# Mutating a nanobody against a Thermodesulfobacteriota GTPase

The nanobody covers a mostly helical surface near the C-terminal end of its target, a GTPase sequence from Thermodesulfobacteriota. Lysines and arginines dominate this patch, with a tyrosine and a histidine among them.

Target sequence: MFKAILQEIVDQTPGATSIVLMGCDGIAVDSVFRQGTAAEETQAITVEFAAVVKELMHTTQLLSAGALKEVMVKCEQLTIVVEMLSEEYFVALLFDDEANIGKGRYLLRRDAHKLKKELE

Starting nanobody: QVQLQESGGGLVQPGGSLRLSCAASGDIFEIDYMGWYRQAPGHQRELVAVKFSDGDAYYTESVKGRFTISRDNARKMVYLQMNSLKPEDTAVYYCNAEILLRSSRSGDYYDYWGQGTQVTVSS

A model of the two together, with the target as the first chain:
């Protein structure tokens, strides 16, 4: 269910290395890693990243800015795009090549309702 | 139920312009995104542009700077202004929308498609 949706997003997004559906509590629901990706290391990093997402959610509440919708972190060697699914879940798409970030972002938004439905 | 009706296709010379329109009607509570896909003979259907309800948009790389998508949420319309048309833009263009029905009990959104409108760019 989740695996197939996540796999399609990675397959359609050249430059994406992995995608993780995660609870804001740091518990991964499902993930897909492109061959050659250090899966255990990536998963550990995304657990740490869940805490950052929670802090961003808290900050947006303090600012009265409404619900957090998306996060993008661009680094020299890695880009992470996060689409919030709810107050409890998000999906993160990781890239080692920035050429197709826009396509990845679109696919996350397009498929968000499918992922939300499966979490219910 | 739900209908998506395209209009505005036709024959145009290279460098010319066309404006596509799509109207959504029927048992509609909410539309998340509306957009356009296209399909040339012998090719897979591909995304052209999409407009989300919050105003965000995405364009496939080959049309950036030439095409502009716009949306009228109140009238449930999406438009595609296509400028600087090239022969490789020749295709059937399909309107696509993700819609929550008024009658929905589950809150599920579904994808709907129009019948398509032909765009031909030739000298």

All structures and binding outcomes here are computed, not measured. Residues are numbered sequentially along each chain, without an antibody numbering scheme. Every mutation is in the nanobody, and each candidate is built from and compared with the best design so far, initially the starting sequence.

## Asp56Thr and Tyr58Trp

In CDR2, Asp56 forms salt bridges with target Arg105 and Arg109 but lies near target Glu70. Tyr58 rests against target Gly102, Lys103 and Tyr106. What is the binding outcome of Asp56Thr with Tyr58Trp?

Prediction: A reduction. The candidate has no reliable modelled pose. Threonine gives up the charge pairing and tryptophan may fit poorly, but their effects cannot be separated.

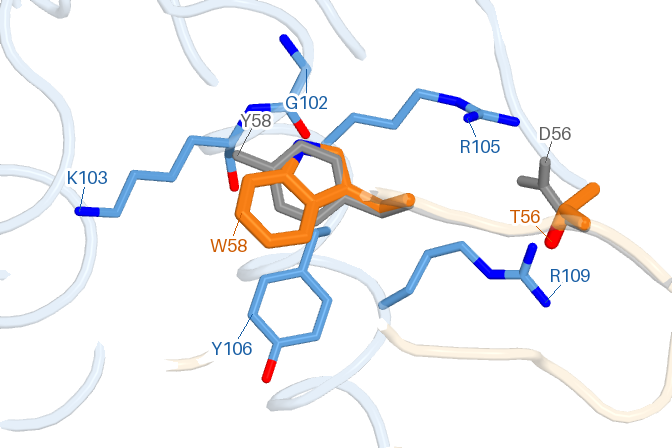
Asp56Thr and Tyr58Trp are overlaid on the earlier pose near target Arg105, Tyr106 and Arg109, with old side chains gray, new ones orange and target residues blue. These views use one predicted model apiece and draw its polar contacts as dashes; some don't hold up in repeat predictions, and the text doesn't count them.

## Asp108Arg

Asp108 in CDR3 lies against target Lys117 and forms a salt bridge with it. Would the nanobody bind better or worse after Asp108Arg?

Prediction: Worse, apparently. Its placement becomes uncertain, probably because an attractive charge pair turns into a repulsive one.

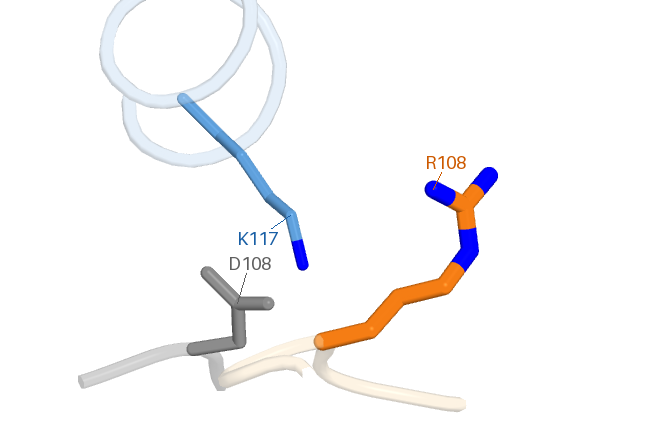
Asp108Arg is shown beside target Lys117.

## Tyr33Trp and Tyr58Thr

Tyr33 in CDR1 leans on target Arg110, while Tyr58 covers target Gly102, Lys103 and Tyr106. Is Tyr33Trp with Tyr58Thr a gain or a loss for binding?

Prediction: Seemingly a loss. No dependable pose emerges. Enlarging one ring and removing the other could each disturb the fit.

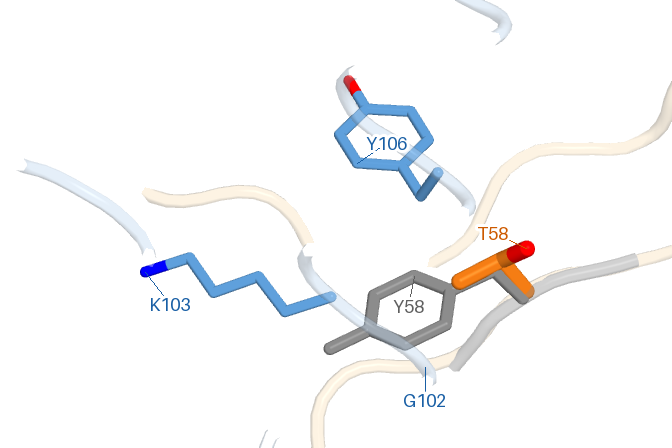
Tyr58Thr is overlaid on the earlier pose beside target Gly102, Lys103 and Tyr106.

## Asp56Gln

Asp56 still pairs with target Arg105 and Arg109. What does Asp56Gln do to binding?

Prediction: It reduces it. The complex cannot be modelled with confidence. Glutamine presumably surrenders the salt bridges without offering enough in exchange.

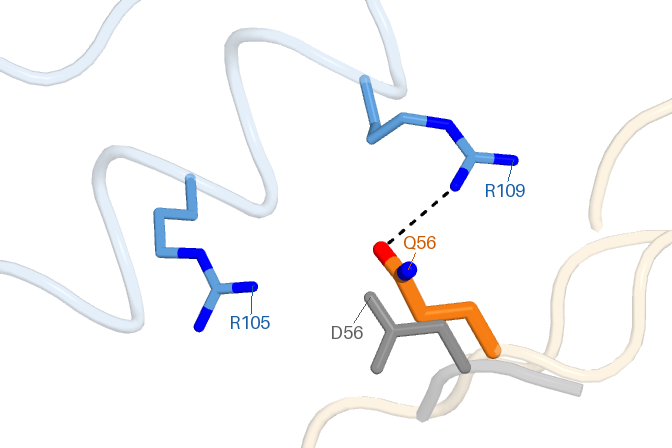
Asp56Gln is shown with target Arg105 and Arg109.

## Asp56Trp and Tyr58Phe

Asp56 bridges the same two target arginines, and Tyr58 sits over target Gly102, Lys103 and Tyr106. Would binding be better or worse with Asp56Trp and Tyr58Phe?

Prediction: Better, and this becomes the best design so far. Trp56 lies against target Arg105, Tyr106 and Arg109, and Phe58 keeps the tyrosine's partners, although nanobody Asp54 loses a salt bridge to target Lys69. A broad indole may compensate for the lost charge by lying along the arginines, and it removes the repulsion from target Glu70. Neither mutation can be credited alone.

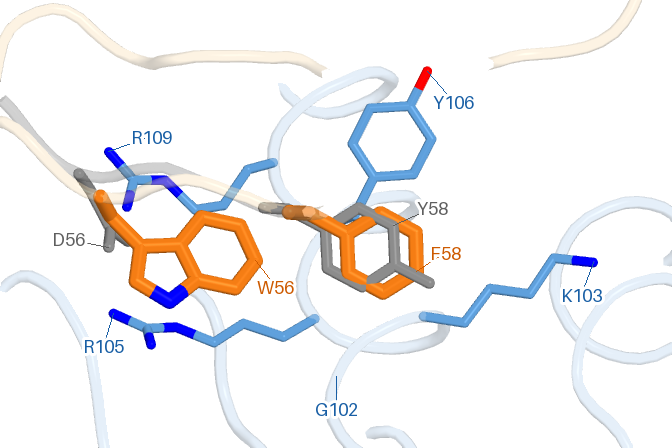
Asp56Trp and Tyr58Phe are shown with target Gly102, Lys103, Arg105, Tyr106 and Arg109.

## Asp54Ser and Phe58Tyr

Asp54 in CDR2 forms a salt bridge with target Arg109, and Phe58 contacts target Gly102, Lys103 and Tyr106. Does Asp54Ser with Phe58Tyr bring a gain or a loss?

Prediction: Seemingly a large loss, with no trustworthy pose. The missing charge, the restored hydroxyl or both may be responsible.

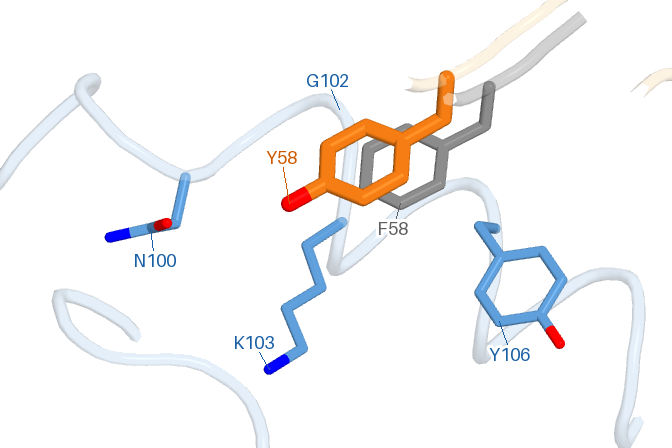
Phe58Tyr is shown near target Asn100, Gly102, Lys103 and Tyr106.

## Glu98Asp and Tyr109Leu

Nanobody Glu98 and Tyr109, both in CDR3, press against target His113. What is the binding outcome of Glu98Asp with Tyr109Leu?

Prediction: A reduction. Asp98 hydrogen-bonds to the histidine, and Leu109 touches it and adds a backbone hydrogen bond, but nanobody Asp32 loses its own bond to that residue. The smaller side chains may enclose it less well, though the contacts give no clear explanation.

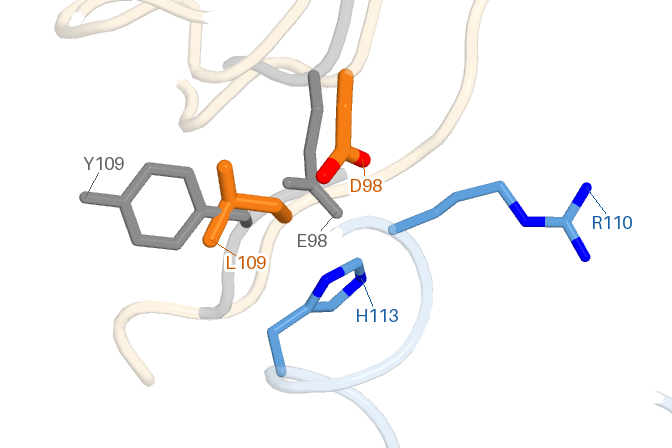
Glu98Asp and Tyr109Leu are shown with target Arg110 and His113.

## Phe58Met

Phe58 lays its ring against target Gly102, Lys103 and Tyr106. Would the nanobody bind better or worse after Phe58Met?

Prediction: Much worse, apparently, and the pose is no longer well defined. Methionine is also hydrophobic, so the flat, rigid shape of phenylalanine probably matters.

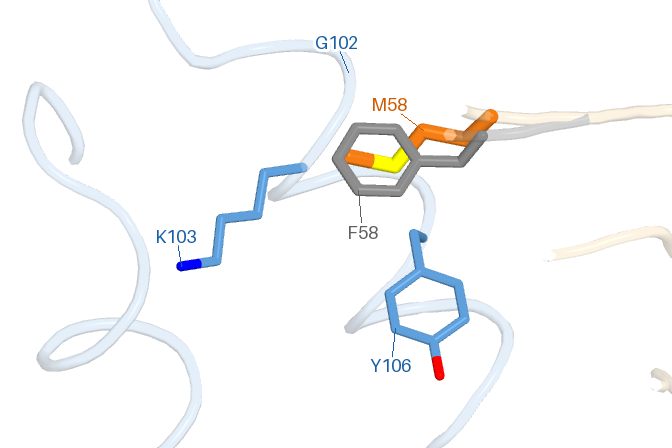
Phe58Met is shown beside target Gly102, Lys103 and Tyr106.

## Tyr33Asp and Val50Lys

Tyr33 contacts target Arg110, and Val50 in CDR2 touches target Tyr106. Is Tyr33Asp with Val50Lys a gain or a loss?

Prediction: Seemingly a heavy loss. No convincing complex forms. Aspartate could pair with arginine but lacks the ring's surface, while lysine puts a positive charge into a nonpolar contact on an already basic patch. Either could be costly.

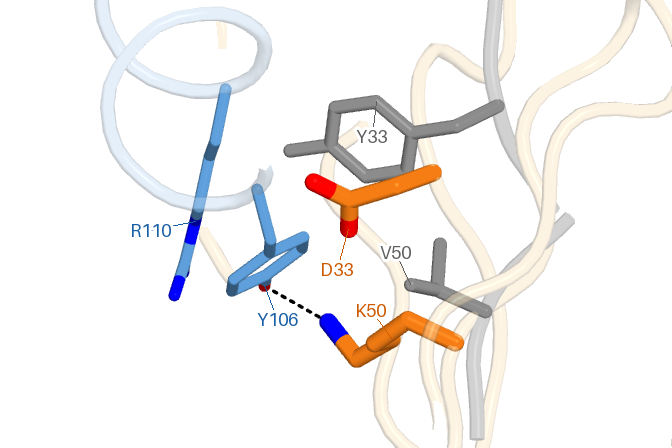
Tyr33Asp and Val50Lys are shown with target Tyr106 and Arg110.

## Phe58Trp

Phe58 spans target Gly102, Lys103 and Tyr106. What happens to binding with Phe58Trp alone?

Prediction: It falls. The pose shifts, and Trp58 keeps target Gly102 and Lys103 but loses Tyr106. Nanobody Trp56 comes away from target Tyr106 and Arg109, and Asp32 trades its hydrogen bond with target His113 for a salt bridge with Arg109. Nanobody Tyr33 and Tyr109 gain contacts with target Tyr106 and His113, respectively. The larger ring seems to displace its neighbours from a better arrangement.

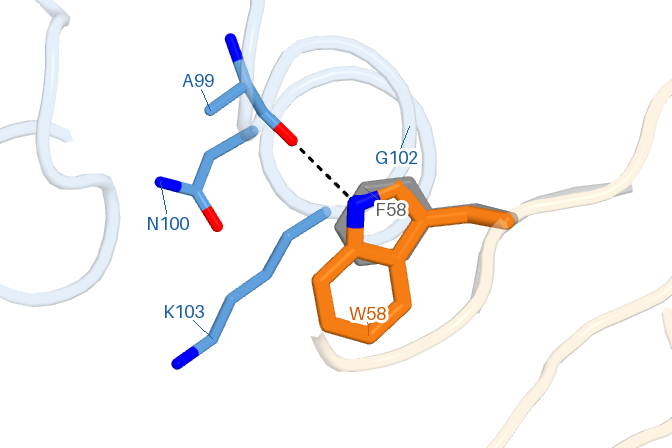
Phe58Trp is shown near target Ala99, Asn100, Gly102 and Lys103, with the old nanobody overlaid on the new pose.

## Asp54Leu and Tyr109Lys

Asp54 pairs with target Arg109, while nanobody Tyr109 rests on target His113. Would Asp54Leu with Tyr109Lys bind better or worse?

Prediction: Far worse, apparently, with no reliable placement. Removing an acid and adding a base both plausibly work against binding to this positive surface.

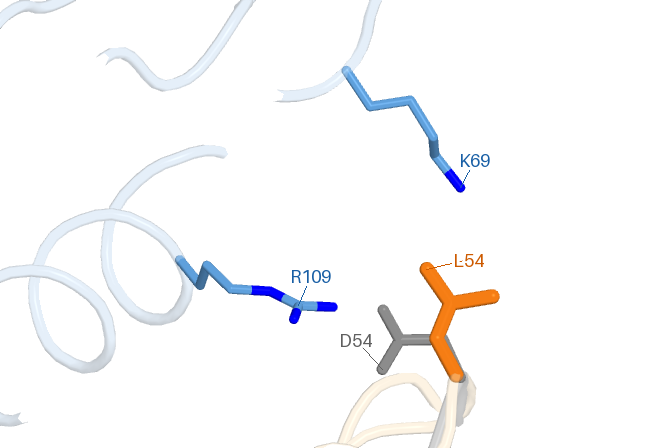
Asp54Leu is overlaid on the earlier pose beside target Lys69 and Arg109.

## Tyr33Leu and Phe52Tyr

Tyr33 meets target Arg110, and Phe52 in CDR2 sits against target Tyr106 and Arg109. Is Tyr33Leu with Phe52Tyr a gain or a loss?

Prediction: Seemingly a large loss. The binding geometry is left unresolved. Leucine offers the arginine no aromatic face, and the added hydroxyl at position 52 may be hard to accommodate.

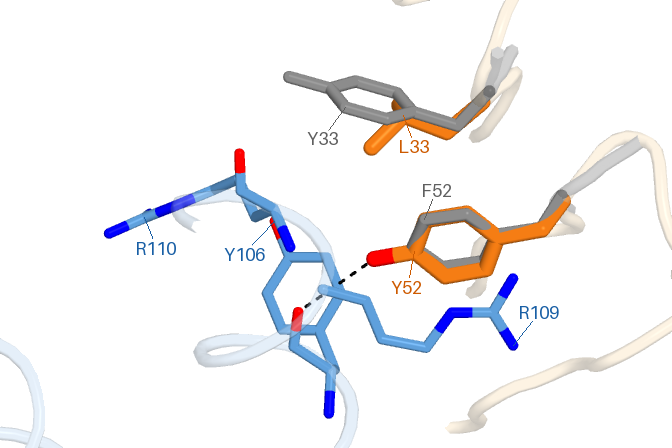
Tyr33Leu and Phe52Tyr are shown with target Tyr106, Arg109 and Arg110.

## Asp32Glu

Asp32 in CDR1 hydrogen-bonds to target His113. What is the binding outcome of Asp32Glu?

Prediction: An improvement, making this the best design so far. Glu32 lies against the histidine without the hydrogen bond. Its extra methylene may allow a more comfortable fit while keeping a negative charge near the basic surface.

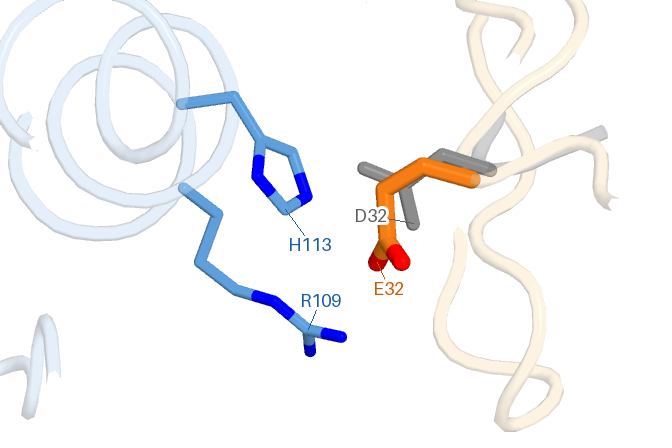
Asp32Glu is shown with target Arg109 and His113.

## Phe58Trp and Tyr109Phe

Phe58 touches target Gly102, Lys103 and Tyr106, and nanobody Tyr109 touches target His113. Would binding be better or worse after Phe58Trp with Tyr109Phe?

Prediction: Worse, apparently. Trp58 again misses target Tyr106, which nanobody Tyr33 picks up, and Trp56 loses target Arg109. Phe109 only grazes the histidine. The resemblance to Phe58Trp alone suggests that the larger ring contributes.

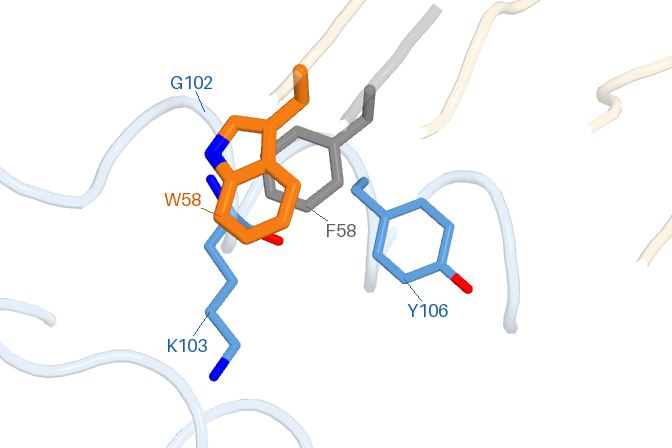
Phe58Trp is shown beside target Gly102, Lys103 and Tyr106.

## Tyr33Leu and Phe52Leu

The rings of Tyr33 and Phe52 together cover target Tyr106, Arg109 and Arg110. Does Tyr33Leu with Phe52Leu bring a gain or a loss?

Prediction: Seemingly a severe loss, without a credible pose. Leucines may be poor substitutes for flat rings here. Both candidates carrying Tyr33Leu fare badly, but neither isolates it.

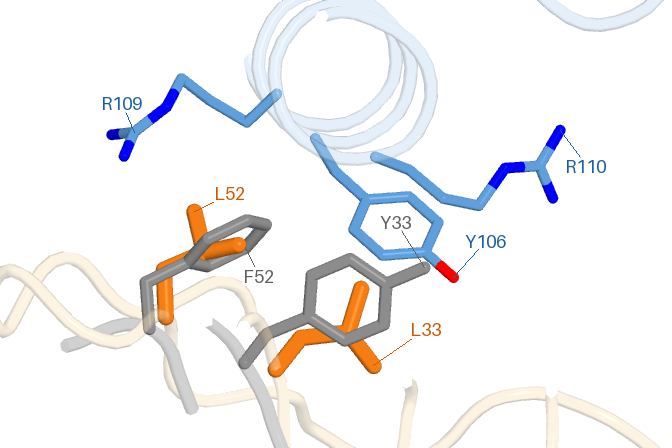
Tyr33Leu and Phe52Leu are shown with target Tyr106, Arg109 and Arg110.

## Val50Ile and Asp111Tyr

Val50 contacts target Tyr106, and Asp111 in CDR3 now forms a salt bridge with target Lys114. What is the binding outcome of Val50Ile with Asp111Tyr?

Prediction: An improvement, and this becomes the best design so far. Ile50 stays against the target tyrosine, while Tyr111 rests on the lysine. Isoleucine may fill the space more fully, and a ring along the lysine may make up for the salt bridge. Their separate contributions are unknown.

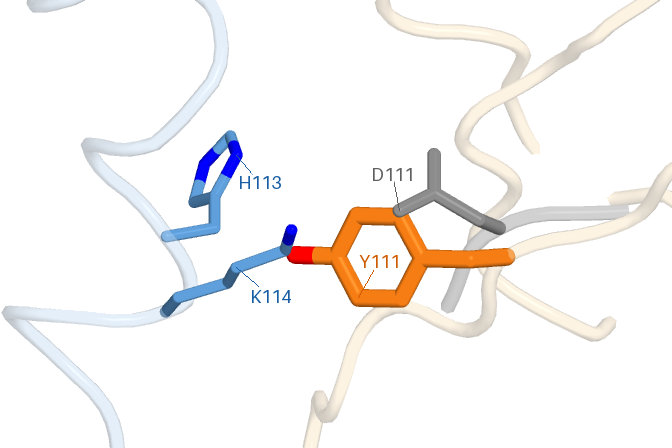
Asp111Tyr is shown with target His113 and Lys114.

## Phe58Tyr and Tyr109His

Phe58 covers target Gly102, Lys103 and Tyr106, while nanobody Tyr109 lies against target His113. Would the nanobody bind better or worse with Phe58Tyr and Tyr109His?

Prediction: Much worse, apparently. Tyr58 keeps the same partners, and His109 touches target His113 and hydrogen-bonds to it through the backbone. However, nanobody Glu32 and Glu98 both lose contact with that histidine. This may explain the decline, though a cost from the hydroxyl at position 58 remains possible.

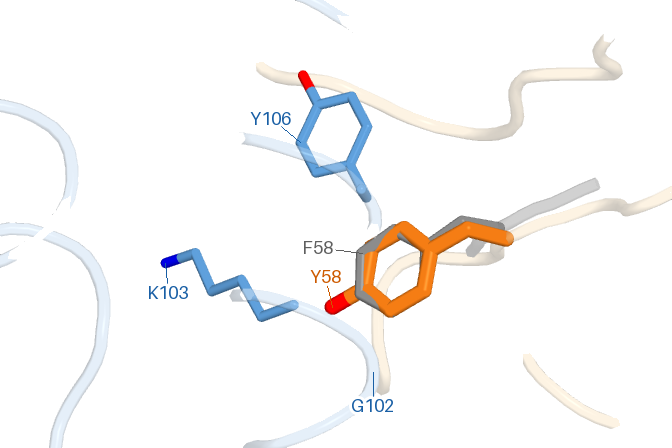
Phe58Tyr is shown beside target Gly102, Lys103 and Tyr106.

## The resulting design

The best design overall carries Asp32Glu, Val50Ile, Asp56Trp, Tyr58Phe and Asp111Tyr. It is predicted to bind far better than the starting nanobody, with moderate confidence in the modelled interface.

Final nanobody: QVQLQESGGGLVQPGGSLRLSCAASGDIFEIEYMGWYRQAPGHQRELVAIKFSDGWAFYTESVKGRFTISRDNARKMVYLQMNSLKPEDTAVYYCNAEILLRSSRSGDYYYYWGQGTQVTVSS

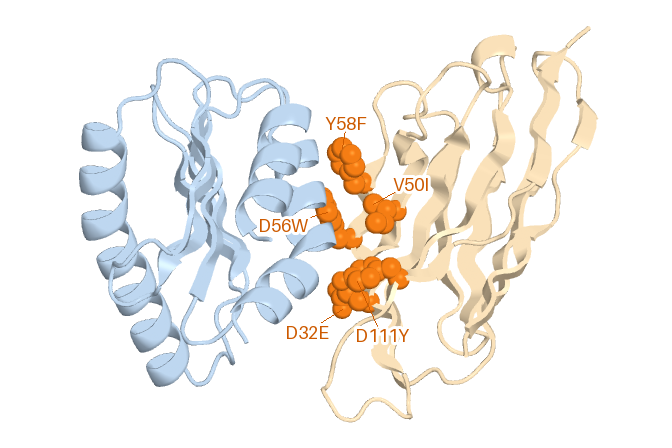
The final complex shows the target in pale blue and the nanobody in pale orange, with side chains that differ from the start as orange spheres.

## What this target wants from a binder

The predictions favor aromatic and nonpolar side chains around target Tyr106. Nanobody Leu47, Ile50, Phe52, Trp56 and Phe58 surround it, and framework Tyr37 supplies a hydrogen bond. Position 58 has the clearest preference, with phenylalanine ahead of both methionine and tryptophan.

Along the target's basic residues, the predictions favor a mix of rings and acids. Nanobody Trp56 lies on target Arg105 and Arg109, Tyr33 on Arg110, and Tyr111 on Lys114, while Asp54 and Asp108 keep salt bridges to Arg109 and Lys117. Target His113 is best served by nanobody Glu32, Glu98 and Tyr109 together.

The predictions disfavor added positive charge, a neutral polar residue at position 56, and replacing the rings at 33, 52 and 109 or the acid at 54. Much of that evidence comes from paired mutations, so it is less certain for any one position.